# Minibinder substitutions against a ribonuclease P protein

The binder covered a surface of the ribonuclease P protein component from Planctomycetota where helices and strands formed a hydrophobic patch, bordered by arginines, lysines and a few glutamates.

Target sequence: MNDTIHTNTSLKKEQRLRKRKDFEKVFEEGTVFRCKNLNAYVLPNSLDFSRIGLVTGKKVGHAVERNRIRRLLRECFRLNKALLGPGLDVVLVAKKGFPTTFSGAEEEFKRLIGRLKIQRKSG

Starting binder, 89 residues: EDFENLSEDELYEFLEEEEEEEDEEGEEMSEDEQEDYADAIDEVTSPDFDNEEELNMIRSLLVEGGGSKSSRSLARFLFRRYRRIKRQQ

Each mutant carried substitutions in the binder and was compared with the template, the best design at that point. All structures were modeled, and the effects on binding are estimates that have not been tested by experiment.

## Mutant 1

With Glu31 to Gln and Ala38 to Trp, the binder was predicted to bind far worse. In the template's second helix, Glu31 formed a salt bridge with target Arg70, and Ala38 rested against target Val55 and Val93. The mutant had no reliable pose, possibly because tryptophan needed more room than the valines allowed.

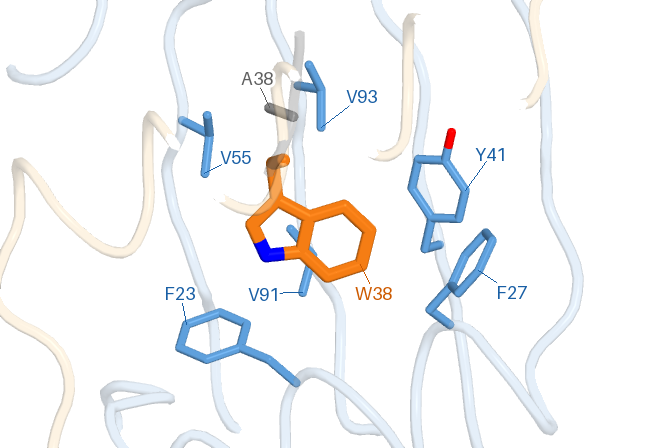
Ala38 to Trp near target Val55 and Val93, with the old side chain gray, the new one orange and target residues blue. Dashes in these pictures mark polar contacts in a single prediction; some don't hold up in repeat predictions, and the text doesn't count them.

## Mutant 2

Gly26 to Ala, Glu28 to Lys and Arg84 to Pro were predicted to impair binding severely. Binder Gly26 had only grazed target Lys19, but its fellow loop residue Glu28 had paired with target Arg18, and binder Arg84 with target Glu28. No dependable pose emerged. Lysine may have repelled Arg18, and proline may have disturbed the binder's fourth helix.

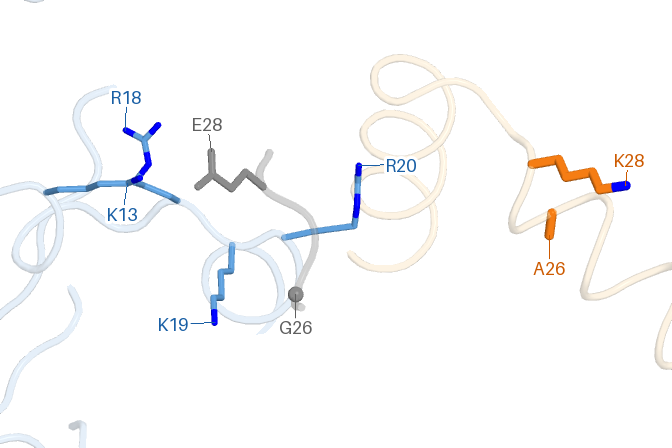
Glu28 to Lys and Gly26 to Ala, overlaid on the template's pose near target Arg18 and Lys19.

## Mutant 3

The mutant combining Asp32 to Leu, Glu33 to Asp and Thr45 to Val was predicted to bind much worse. The original residues had made salt bridges to target Lys58 and Arg20 and a hydrogen bond to target Arg34, respectively. The complex could not be modeled with confidence, perhaps because leucine and valine lacked the necessary polar groups and aspartate had less reach.

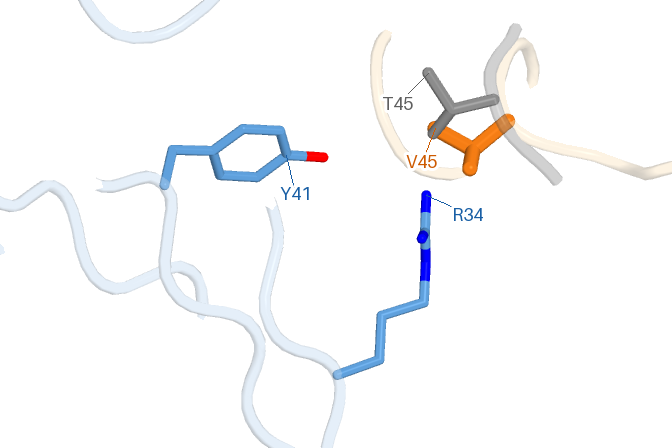
Thr45 to Val beside target Arg34 and Tyr41.

## Mutant 4

Glu31 to Gly, Gln34 to Ile and Arg84 to Asn were together predicted to impair binding greatly. Ile34 kept the contacts with target Phe23 and Val55, but Gly31 lost target Arg70, and Asn84 held target Glu28 by a hydrogen bond instead of a salt bridge. Binder Asp32 also lost its bridge to target Lys58, so reduced charge pairing was a plausible cause.

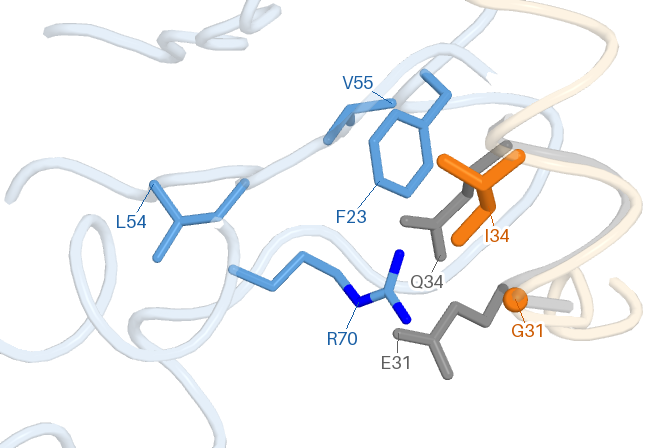
Gln34 to Ile and Glu31 to Gly with target Phe23, Val55 and Arg70.

## Mutant 5

Asp9 to Glu, Tyr37 to Leu and Ser73 to His left predicted binding about the same, and the template was retained. Binder position 9 made no lasting contact. Leu37 still touched target Phe27 but gave up tyrosine's packing and hydrogen bond with target Glu24. His73 now lay against target Arg20, which may have offset this and the loss of contacts from binder Asp42 and Phe77.

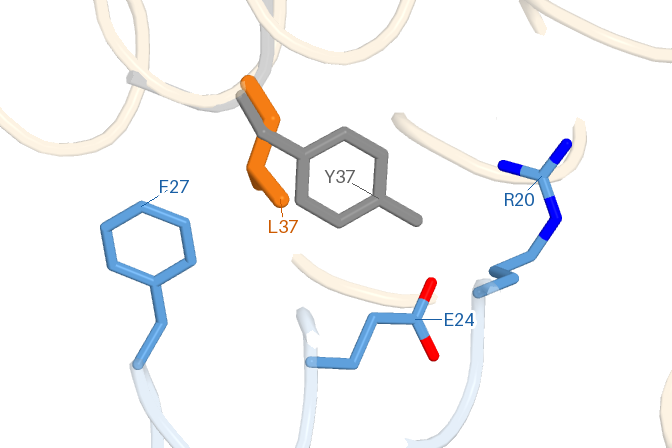
Tyr37 to Leu near target Glu24 and Phe27.

## Mutant 6

A binder with Glu35 to Leu and Asp42 to Glu was predicted to bind worse. Leu35 exchanged salt bridges with target Arg66 and Arg70 for packing against Thr56, Gly57 and Arg66. Glu42 kept its hydrogen bond to target Asn39 and also reached Tyr41 and Val93. Binder Asp32 lost its bridge to target Lys58, and binder Gln34 left target Val55, suggesting that the helix sat less well.

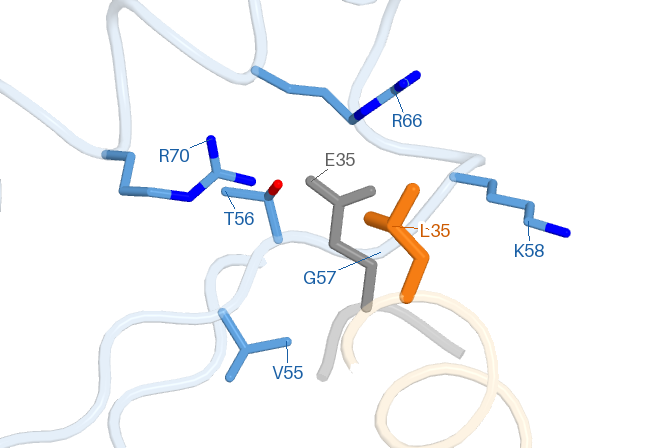
Glu35 to Leu among target Thr56, Gly57, Arg66 and Arg70.

## Mutant 7

Predicted binding was far worse with Ala38 to Leu, Glu43 to Lys and Phe77 to Tyr. No reliable pose was found. Leucine may have crowded target Val55 and Val93, while lysine replaced the acidic partner of target Lys59. Tyrosine added a hydroxyl where binder Phe77 had met target Glu24, Phe27 and Glu28.

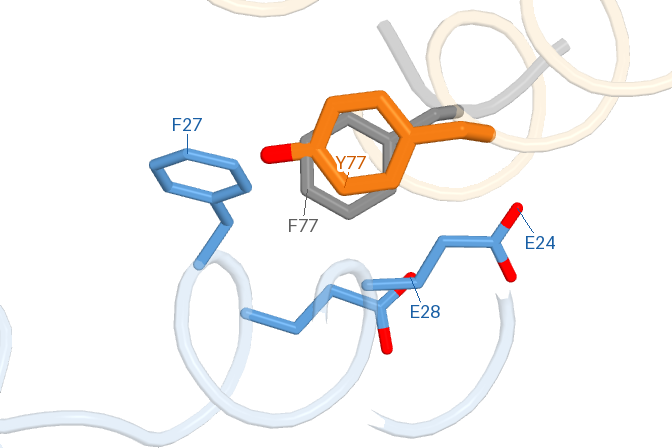
Phe77 to Tyr beside target Glu24, Phe27 and Glu28.

## Mutant 8

Tyr37 to Ile and Ser71 to Ala were predicted to impair binding. Binder position 71 had no lasting contact before or after. Ile37 kept target Phe27 and lost Glu24, just as leucine had in mutant 5, so these contacts did not explain the poorer result.

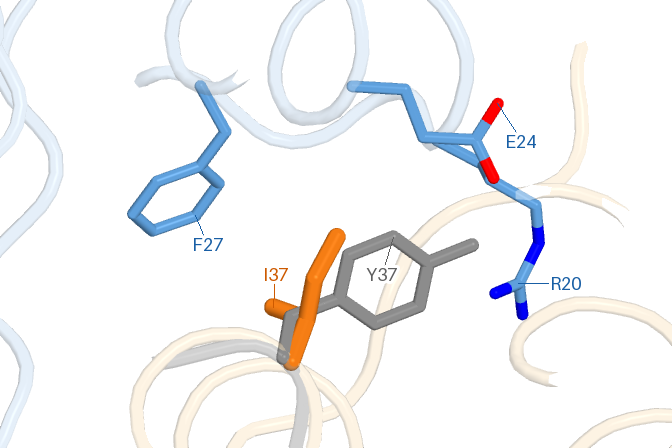
Tyr37 to Ile near target Glu24 and Phe27.

## Mutant 9

Glu28 to Trp, Glu33 to Gln and Tyr37 to His gave a mutant predicted to bind far worse. Trp28 lay against target Arg18 and Lys19 without a salt bridge, and Gln33 only brushed target Arg20. His37 kept the hydrogen bond to target Glu24 but traded Phe27 for Phe23. The loss of acidic partners for the arginines probably contributed.

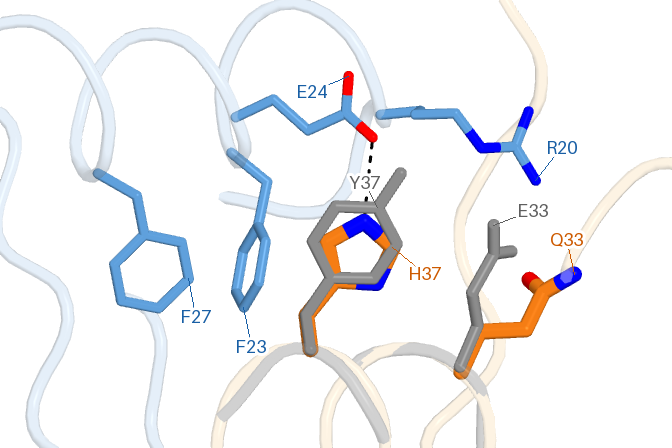
Tyr37 to His and Glu33 to Gln with target Arg20, Phe23, Glu24 and Phe27.

## Mutant 10

Glu31 to Gln with Ile41 to Val made little difference to predicted binding, and neither was kept. Gln31 still lay against target Arg70 without the salt bridge, and the smaller Val41 still reached target Phe27 and Tyr41. The tolerance of Gln31 here pointed to Trp38 as the likelier problem in mutant 1.

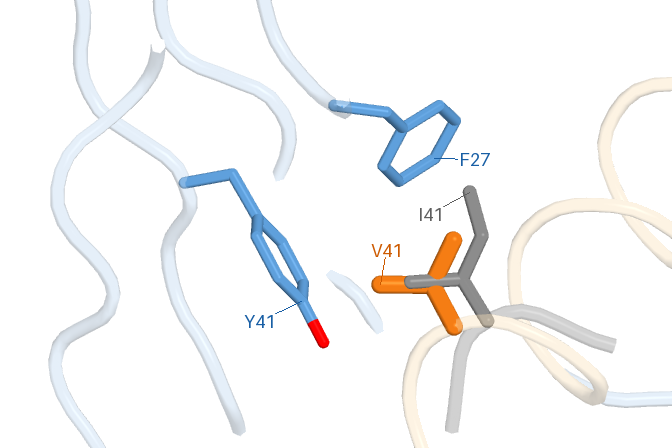
Ile41 to Val against target Phe27 and Tyr41.

## Mutant 11

Lys69 to Arg and Phe77 to Val were predicted to improve binding, and both entered the template. Arg69 made no lasting contact, while Val77 met target Glu24, Phe27 and Glu28 as phenylalanine had. Binder Glu27 gained packing against target Arg20, and binder Asp39 gained packing against target Lys58 and a hydrogen bond to the Lys59 backbone. The smaller valine may have let the binder settle closer.

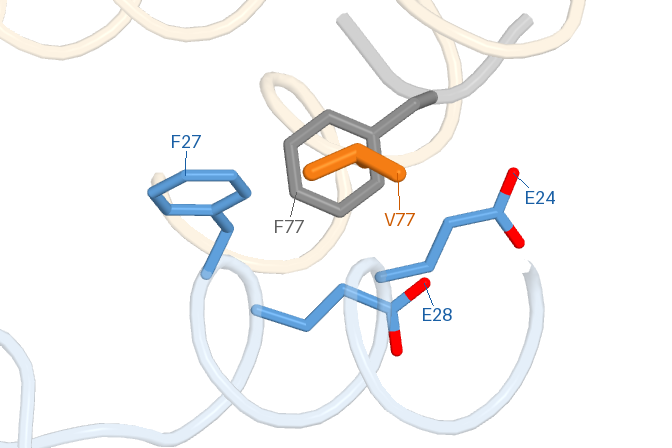
Phe77 to Val against target Glu24, Phe27 and Glu28.

## Mutant 12

With Glu27 to Gln, Ala38 to Phe and Arg81 to Ala, the binder was predicted to bind much worse. Its pose was uncertain. Glutamine removed the charge that paired with target Arg20, and alanine removed a side chain resting on target Glu28. Phenylalanine again put bulk beside target Val93.

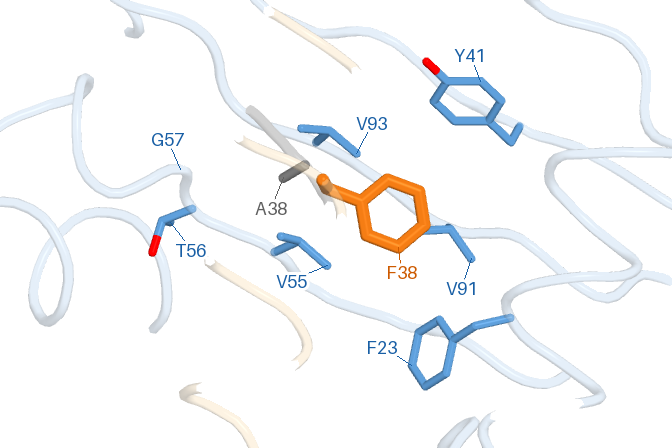
Ala38 to Phe near target Val55 and Val93.

## Mutant 13

The mutant with Glu35 to Ala, Ala38 to Val and Ile41 to Leu was predicted to bind better and became the template. Val38 touched target Phe27, Val55 and Val93, where alanine in the preceding template reached only Val93. Leu41 kept target Phe27 and Tyr41. Ala35 fitted against target Gly57 and Lys58, giving up the bridges to Arg66 and Arg70.

Binder Tyr37 lost its hydrogen bond to target Glu24, and binder Asp39 lost its recently gained contacts. Fuller hydrophobic packing may have outweighed these losses, though no substitution was tested alone.

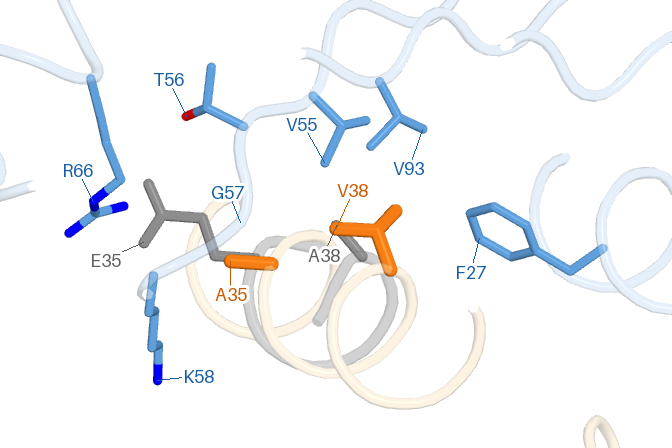
Glu35 to Ala and Ala38 to Val with target Phe27, Val55, Gly57, Lys58 and Val93.

## Mutant 14

Glu27 to Asp, Met29 to His and Gln34 to Met were predicted to impair binding sharply. Binder Glu27 and Met29 had made backbone hydrogen bonds to target Arg20 and Arg18, respectively. Asp27 instead touched target Lys19, and His29 made no lasting contact. Met34 added contacts with target Arg20 and Phe27, but these apparently could not offset the loosened loop and the lost bridge from binder Asp32 to target Lys58.

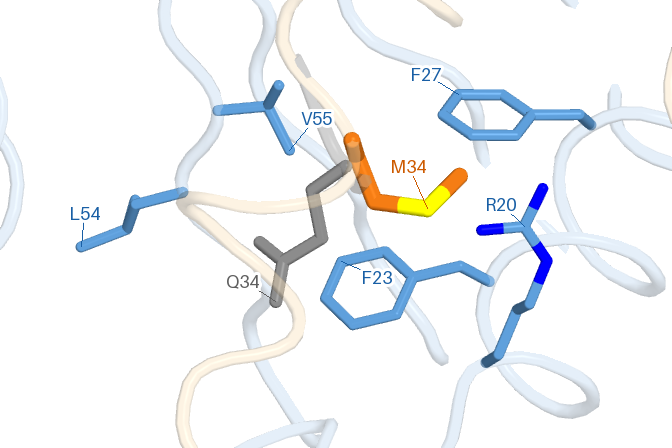
Gln34 to Met among target Arg20, Phe23, Phe27 and Val55.

## Mutant 15

Combining Glu27 to Tyr, Gln34 to Leu and Val77 to Lys gave far worse predicted binding. No trustworthy pose emerged. Tyrosine could not form the salt bridge to target Arg20, and lysine brought a charge near target Phe27. Leucine's effect at target Phe23 and Val55 could not be separated from these changes.

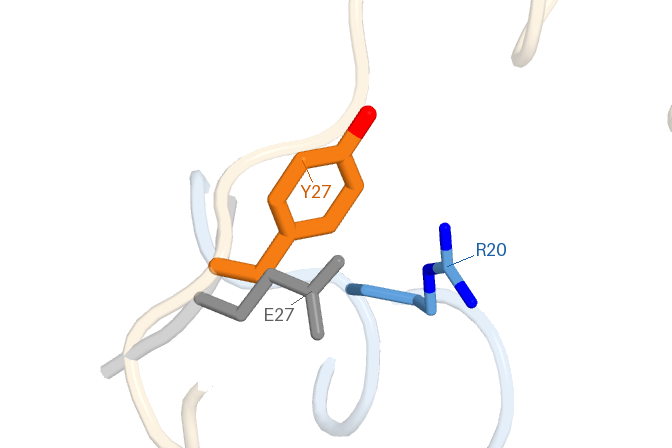
Glu27 to Tyr beside target Arg20.

## Mutant 16

A binder carrying Glu27 to Arg, Glu28 to Val and Tyr37 to Glu was predicted to bind far worse. It could not be placed reliably on the target. The loop lost its acidic partners for target Arg20 and Arg18, probably adding repulsion, and a carboxylate replaced the ring that had rested on target Phe27.

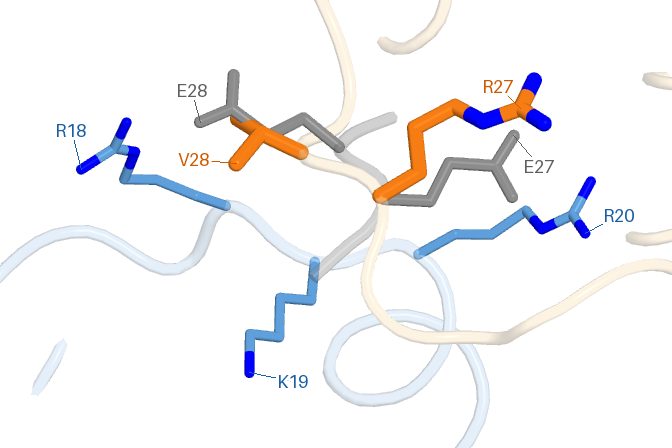
Glu27 to Arg and Glu28 to Val near target Arg18, Lys19 and Arg20.

## What the target favored

The best design was mutant 13, predicted to bind better than the start and modeled with a confident interface. It carried Glu35 to Ala, Ala38 to Val, Ile41 to Leu, Lys69 to Arg and Phe77 to Val.

Final sequence: EDFENLSEDELYEFLEEEEEEEDEEGEEMSEDEQADYVDALDEVTSPDFDNEEELNMIRSLLVEGGGSRSSRSLARVLFRRYRRIKRQQ

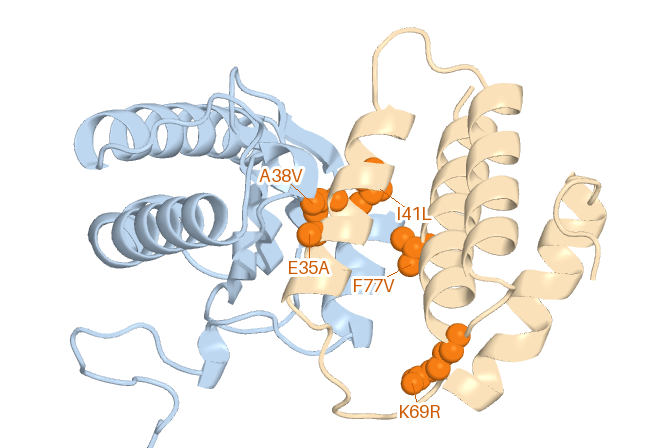
The final complex, with the target pale blue, the binder pale orange and side chains that differ from the start as orange spheres.

The predictions favored modest hydrophobic side chains over target Phe27, Tyr41, Val55 and Val93: valine at binder positions 38 and 77, and leucine at 41. Binder Tyr37 also covered Phe27, with leucine tolerated in one combination, and Ala35 suited the space by target Gly57.

Around that patch, they favored binder Glu27 and Glu33 for target Arg20, binder Glu28 for target Arg18, and binder Asp32 and Asp36 for target Lys58. Binder Met29 and Gln34 covered target Phe23. The bridges to target Arg66 and Arg70 appeared more dispensable.

The changes to avoid were leucine or aromatic residues at binder position 38, replacement of the loop at 27 to 29, and positive charges facing the basic rim. Each appeared only alongside other substitutions, so these cautions remained inferences.